A nanobody against the Enterococcus helicase BlpT

The surface this nanobody covers on the Enterococcus helicase BlpT has three parts: a short loop at the amino terminus, the helix that follows it, and a helical stretch from much later in the chain.

The target sequence is: MSEMKLGIRYLEELQKAFSHRLLQTSDEIKFAESLKDCLKQVKQQEKVDNRYYISFERFYQQASLLIGLSTLQLSDEEKQDWLAFRKWHEEVVKPNLHLYGPVII

The starting nanobody is: QVQLVESGGGLVQPGGSLRLSCAASGSISSFVEMGWYRQAPGEQRESVASMDEDGDTEYADSVKGRFTISRDNAKNTVALQMNSLKPEDTAVYYCHAMLIRRGKEYHYWGQGTQVTVSS

Folding the sequences together gives this model.
């Protein structure tokens, strides 16, 4: 399996774990929707290009904000999936993500 | 516990065909990838063909156009149709499956099945 698809697999596991929640807070809903949108976008793309990397970066930034600056707290299983995705993102996405100028994500 | 059992190996003449099958027993978990590796005496084990749960395939350059991988995800089985076999395809073929769980990769291997292509 391509290394580029490992991030998709980590996010799919995260989505499965998160889907067990009774979603009641705005932060939970935003997290679930951002994750859903990321997976939809990256799975629809035929090739790995800037849009592919930007889709992961958009989710990464939104999720990091919800986790770090709000009361959204991941379960133990969700945290394991998130940390594996975060490590993959730092190792695979960030080196290939070359943005020039302001990018609104 | 996951166990992988291969079948379908044997002796065949050059230009012949064989079909390898592999069944996974144990957990009902869906594998994110299943495939085939091979190892000839004195060589490193190499990837031959793989298919992920989306149906995307990868083939070694040396087998493209001759080998076809297929999966039945409901039965956790994978097969390799090997056509136009050459002496250099002689090897032990290993079934492989991968899970991802809680951020970790888990790899499972069969015991291998011998494929011999000789006159």

Residues are numbered straight along each chain, without an antibody numbering scheme. All the structures and changes in binding described here are predictions, and none has been measured.

At the start, the target's M1 lies against E33 of CDR1 and M98 of CDR3. The acidic CDR2 residues D52, E53, D54 and D56 form salt bridges with the target's K5 and R9. The binder's V32 rests on R9, and its I100 on R9 and Y10. Further along CDR3, R102 and G103 reach the target's E77, Q80 and D81. Each mutant is built on the current lead, the best design up to that point, and compared with it.

Binding after E105->Q is predicted to be stronger. This CDR3 residue only grazes the target's L6 and Y10, whether it is glutamate or glutamine. The replacement removes a charge while keeping size and polarity, which may suit that partly hydrophobic edge, though the contacts themselves show no reason for the gain. Q105 is carried forward.

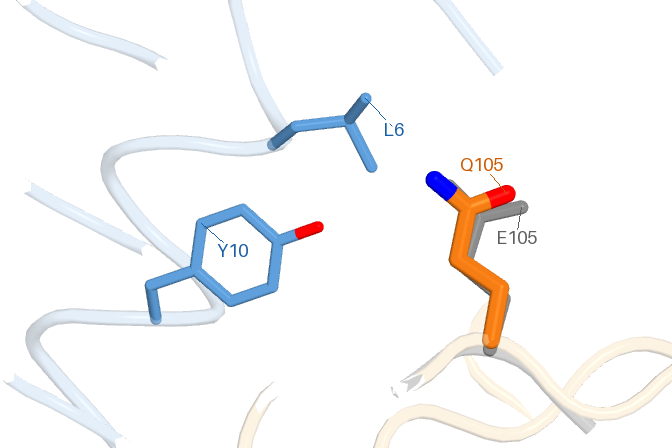
E105->Q near target L6 and Y10, with the old side chain in gray, the new one in orange and the target's residues in blue. Each close-up shows one of several predicted models, with close polar atoms joined by dashes; some don't hold up in repeat predictions, and the text doesn't count them.

In the mutant with D56->R and I100->R, predicted binding is greatly diminished. No reliable binding arrangement emerges. The binder's D56 had paired with target K5, and I100 had lain against target R9 and Y10. Both replacements therefore bring positive charge toward basic residues, and repulsion is a reasonable guess, but their effects cannot be separated here.

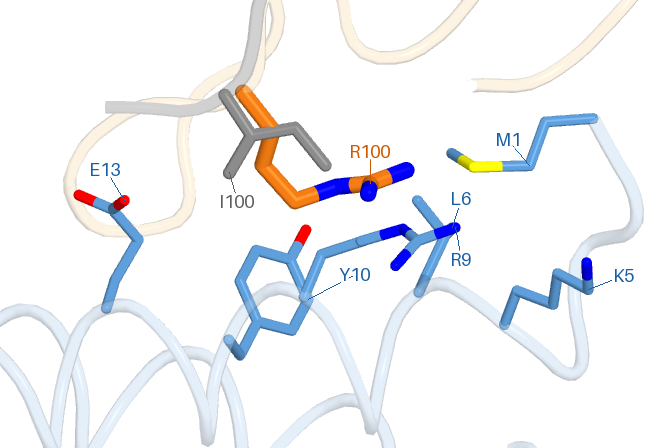
I100->R laid onto the earlier design's pose, among target residues including K5, L6, R9 and Y10.

For D54->Y with R102->Y, the computed call is strongly unfavorable. In CDR2, D54 had bridged to both K5 and R9 of the target, whereas tyrosine rests on R9 and hydrogen bonds to E12. In CDR3, Y102 still lies against target E77 and Q80 but cannot make arginine's salt bridge to E77. The new contacts apparently do not make up for the lost charge pairs.

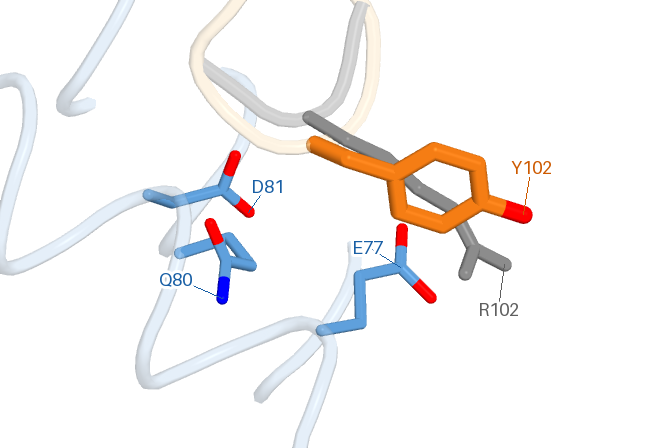
R102->Y beside target E77, Q80 and D81.

The mutant carrying M98->L and Y106->L is expected to bind more tightly than the current lead. Binder position 98 only brushes target M1, before and after, and position 106 has no lasting contact with the target in either form. The benefit could lie in how CDR3 is supported, but the contacts do not explain it. Both leucines go into the lead.

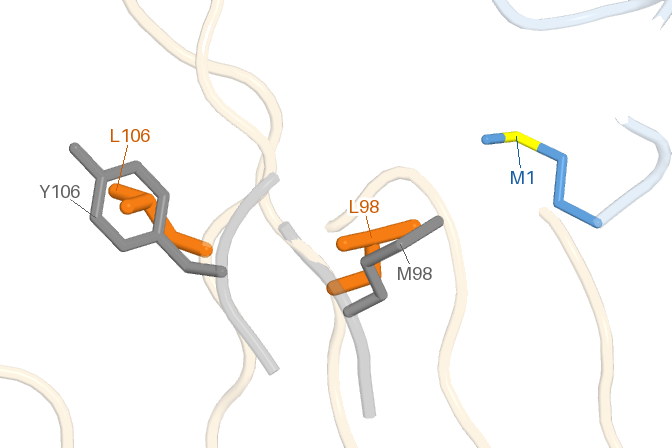
M98->L and Y106->L, shown with target M1.

Combining V32->L with Q105->E sharply reduces predicted affinity. The model no longer settles on a convincing complex. V32 in CDR1 had been seated against target M1 and R9, where a longer side chain may not fit. The other replacement restores the less favored glutamate near target L6 and Y10, so this mutant alone cannot apportion the loss.

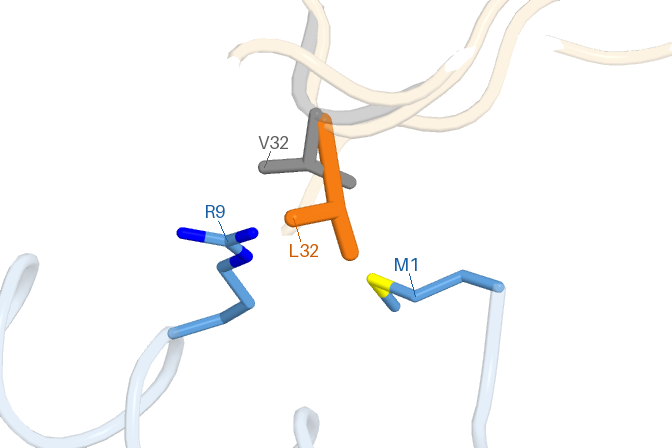
V32->L laid onto the earlier design's pose, with target M1 and R9.

Binding after E53->F and I100->F is predicted to be much weaker. Again there is no dependable pose. The binder's E53 had rested on target R9 and formed a salt bridge with it, though close to the like charge of target E12. Phenylalanine gives up the attraction along with the repulsion, while the other new ring must fit where I100 met target R9 and Y10.

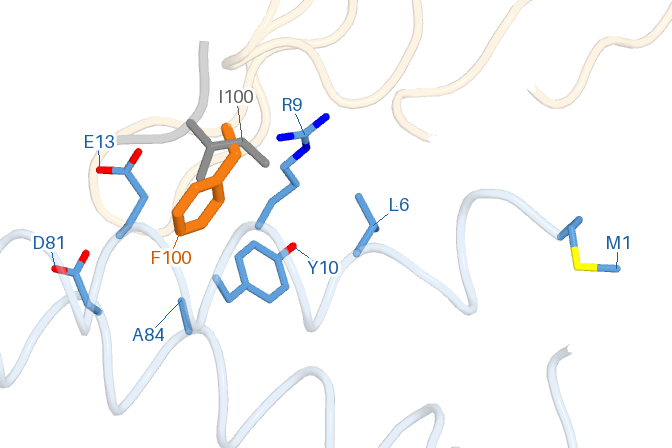
I100->F with nearby target residues, including L6, R9, Y10 and E13.

With E53->Y and R102->T, modelled binding is heavily diminished. Y53 keeps contact with target R9 but loses the salt bridge. The short T102 only skims target E13, E77, Q80 and D81, where arginine had pressed against E77 and Q80 and paired with E77. Charge pairing is lost on both sides of the site, and either loss could matter.

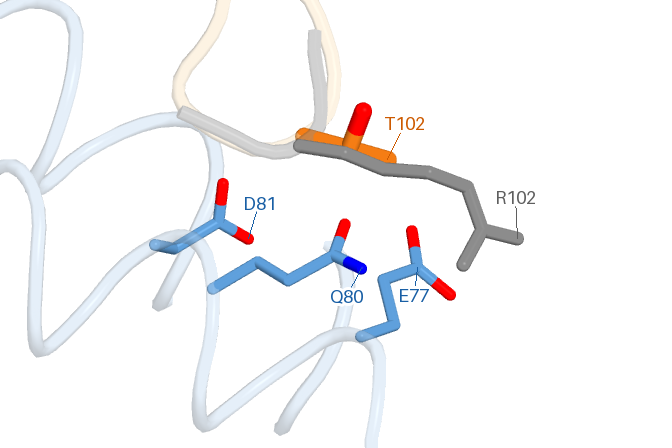
R102->T facing target E77, Q80 and D81.

The prediction for I100->K with R102->K is strongly unfavorable. The binder cannot be placed with confidence. Lysine at 102 keeps a positive charge for target E77, although it lacks arginine's broad, flat end. Lysine at 100 is the more drastic change chemically, putting a cation where a hydrophobic side chain lay against target R9 and Y10.

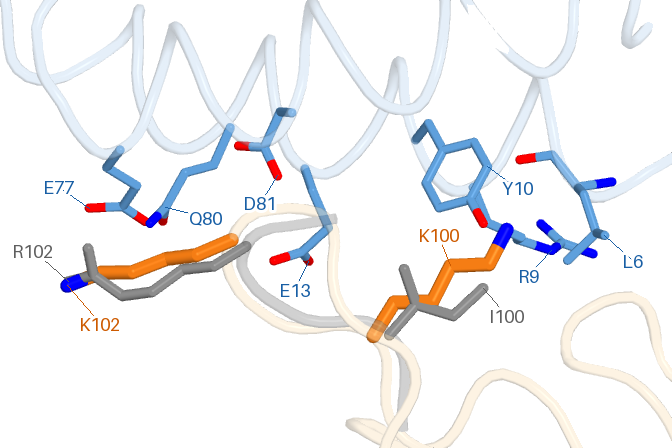
R102->K and I100->K laid onto the earlier design's pose, with target residues including R9, Y10, E77 and Q80.

On its own, I100->F is expected to bind far less tightly than the current lead. The ring actually touches more of the target, adding M1, L6 and E13 to isoleucine's R9 and Y10. Meanwhile the binder's R102 loses its salt bridge to target E77. My reading is that the extra bulk disturbs the seating of CDR3, so that more contact does not amount to a better fit.

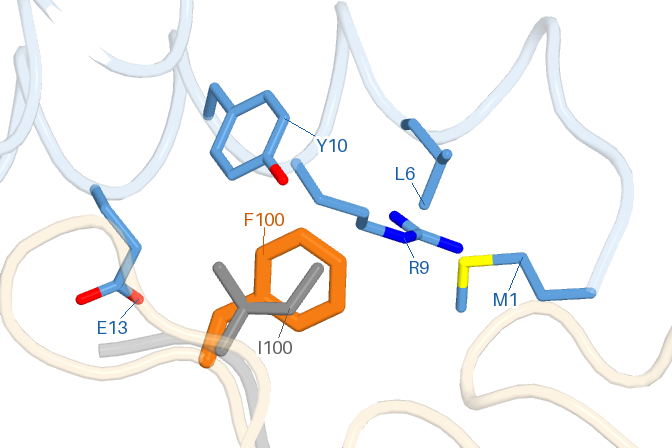
I100->F against target M1, L6, R9, Y10 and E13.

Together, E33->I and E53->A reduce predicted affinity. I33 still lies against target M1 but cannot make glutamate's hydrogen bond to its backbone. A53 hardly reaches target R9 and has no salt bridge to it. Each replacement removes a polar interaction, and any relief from taking a negative charge away from target E12 appears insufficient.

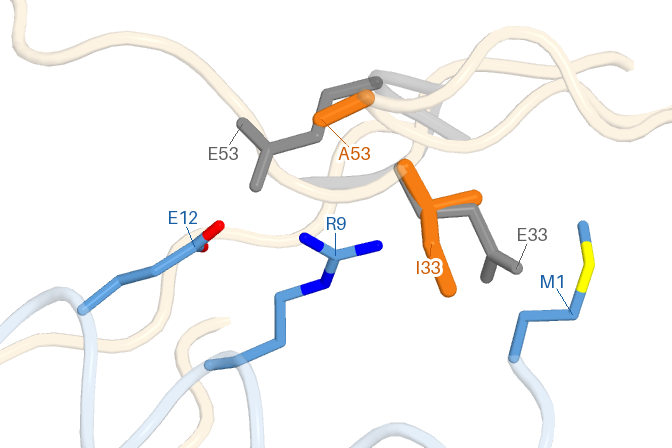
E53->A and E33->I, with target M1, R9 and E12.

Binding after V32->L alone is predicted to be much weaker. No credible complex is found, so this replacement does severe damage even with Q105 in place. Leucine is only one carbon larger than valine, but it branches further from the backbone. The space against target M1 and R9 seems to require the compact shape.

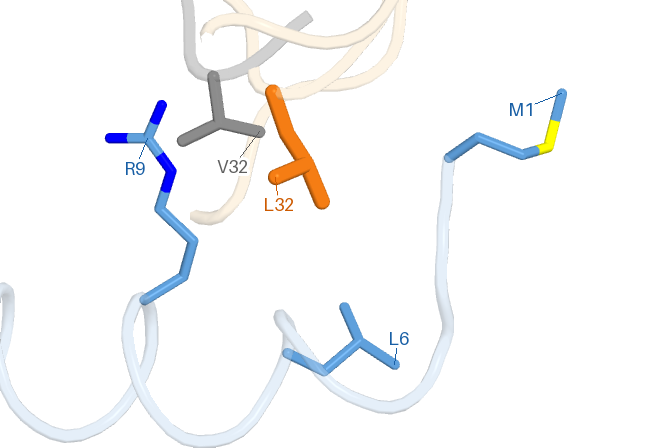
V32->L beside target M1, L6 and R9.

In the single mutant I100->K, computed binding is greatly diminished. The pose is again uncertain, this time with the binder's R102 untouched. Lysine probably loses isoleucine's hydrophobic fit against target Y10 while bringing its charge close to target R9. The same reasoning would apply to the earlier arginine at this position.

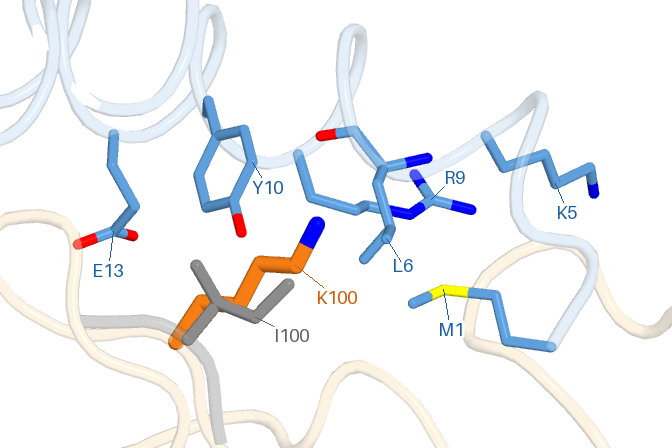
I100->K laid onto the earlier design's pose, near target residues including K5, R9 and Y10.

For E33->W, the computed call is strongly unfavorable. Tryptophan stays against target M1 but gives up the hydrogen bond to its backbone. The effects spread through the binder: V32 comes away from M1 and R102 from target Q80, while I100 picks up target L6. The large ring seems to shift the interface as well as removing a polar anchor.

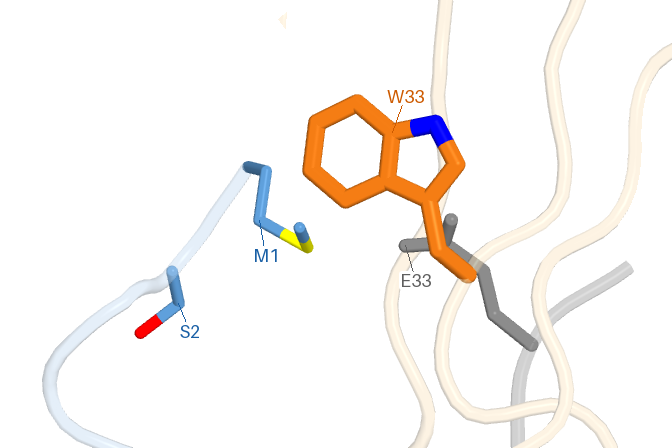
E33->W next to target M1 and S2.

The mutant with E33->D and L99->R should, by prediction, bind more tightly than the current lead. Aspartate preserves both the contact with target M1 and the hydrogen bond to its backbone. Position 99 in CDR3 has no lasting target contact as leucine or arginine. Elsewhere, the binder's E58 gains a hydrogen bond to the backbone of target S2. The shorter acid may let the terminus settle more closely, but neither replacement is tested alone. Both are kept.

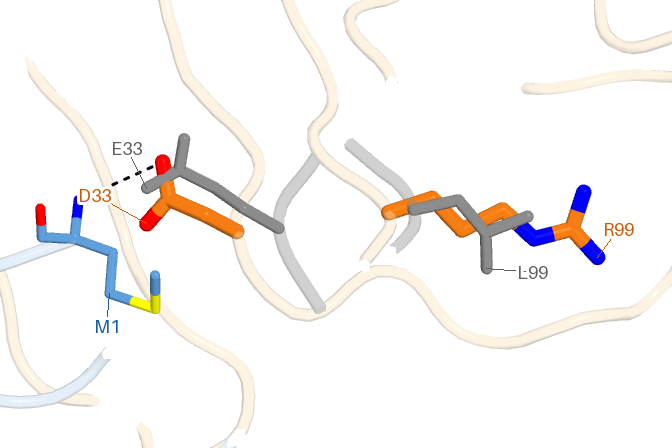
E33->D and L99->R, shown with target M1.

S50->P sharply reduces predicted affinity. In the current lead, this CDR2 serine hydrogen bonds to the backbone of target M1. Proline has no hydroxyl and makes no sustained target contact, and the bond from the binder's E58 to target S2 disappears too. That suggests the interactions holding the terminus depend on one another, although proline may also distort the binder's own backbone.

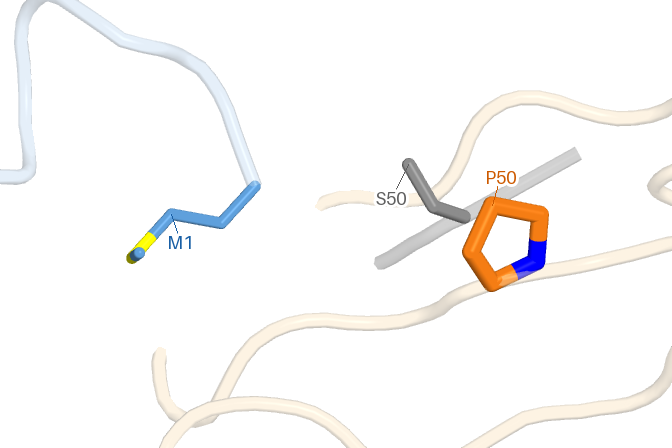
S50->P near target M1.

Binding after V32->E and E58->Y is predicted to be weaker. E32 still rests on target R9, but it loses valine's contact with M1 and brings a negative charge near target E13. Y58 makes no steady contact with the target, where glutamate had lain against M1 and bonded to the backbone of S2. Both replacements appear to loosen the hold on the terminus.

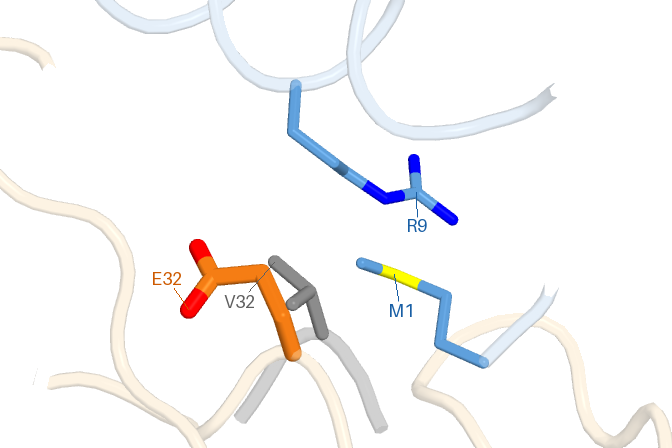
V32->E with target M1 and R9.

With D33->P, modelled binding is greatly diminished. No trustworthy pose remains. Proline cannot supply aspartate's hydrogen bond to the backbone of target M1, and it constrains CDR1 right beside V32. Isoleucine and tryptophan also lacked that bond, which supports the idea that binder position 33 needs an acceptor.

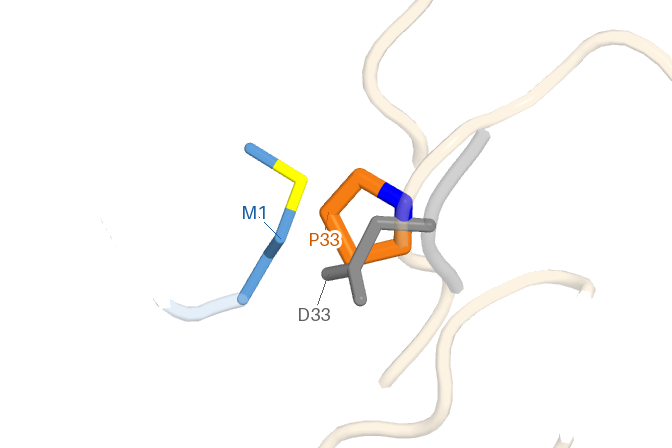
D33->P beside target M1.

For E53->F with I100->F, now made on the updated lead, the prediction is strongly unfavorable. As before, the complex is not placed reliably. The pair removes the binder's E53 salt bridge to target R9 and replaces I100 against R9 and Y10 with a ring that was already costly alone. The intervening replacements at 33 and 99 do not rescue it.

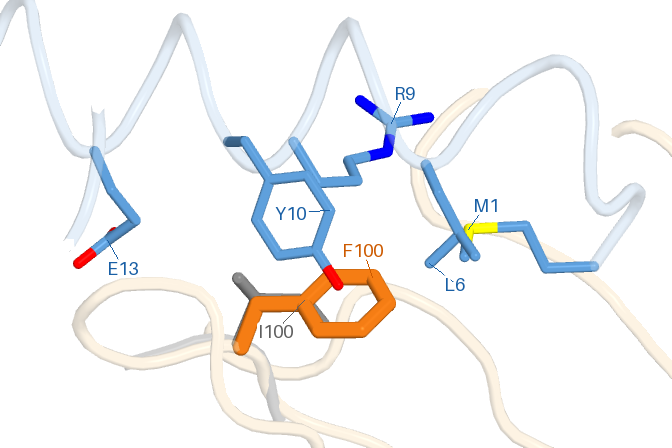
I100->F laid onto the earlier design's pose, with target M1, L6, R9, Y10 and E13.

The Q105->L mutant is expected to bind less tightly than the current lead. Leucine grazes target L6 and Y10 just as glutamine does, and the binder's D52 even gains a salt bridge to target R9, so the contacts do not account for the decline. With glutamine ranked above both glutamate and leucine, this position seems to prefer a neutral but polar side chain.

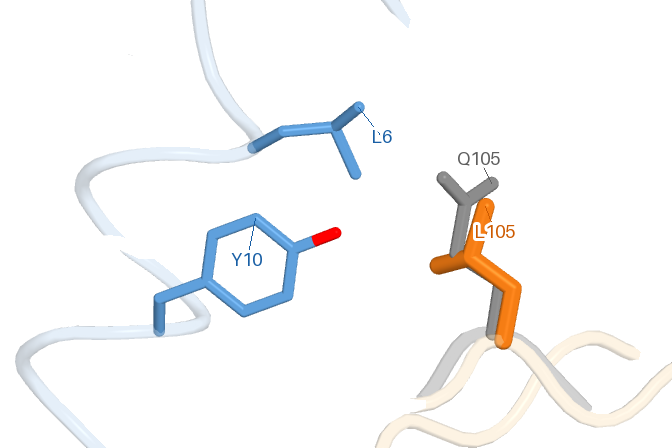
Q105->L near target L6 and Y10.

The best design overall carries E33->D, M98->L, L99->R, E105->Q and Y106->L. It is predicted to bind far better than the starting nanobody, and its interface is modelled with confidence.

Its sequence is: QVQLVESGGGLVQPGGSLRLSCAASGSISSFVDMGWYRQAPGEQRESVASMDEDGDTEYADSVKGRFTISRDNAKNTVALQMNSLKPEDTAVYYCHALRIRRGKQLHYWGQGTQVTVSS

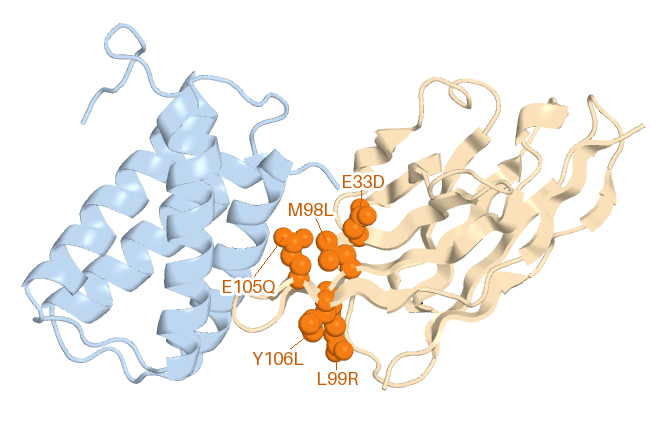
The whole final complex, with the target in pale blue, the binder in pale orange and the side chains that differ from the start as orange spheres.

What the predictions favor on this target begins with a close, polar hold on its amino terminus. The binder's D33 and S50 hydrogen bond to the backbone of target M1, and E58 to that of S2, while V32, D33, D52 and E58 lie against M1. Position 33 does best with an acid, and 50 with serine rather than proline. On the adjoining helix, acidic binder residues meet the target's basic ones, with D52, D54 and D56 pairing with K5, and E53 and D54 with R9. Every mutant that removed one of these acids fared worse, though each also carried a second replacement.

The predictions also favor compact, branched hydrophobic side chains beside target R9, namely valine at binder position 32 and isoleucine at 100. Arginine at 102 lies along target E77 and Q80, although its salt bridge is absent from the final model and it was only ever replaced in double mutants. The backbone of the binder's G103 bonds to target D81. The things to avoid are extra bulk at 32, 33 or 100, positive charge aimed at target K5 and R9, and proline at 33 or 50. The predicted gains come from keeping this core chemistry while making changes around it, such as a neutral, polar glutamine at 105 and replacements at CDR3 positions that touch the target little or not at all.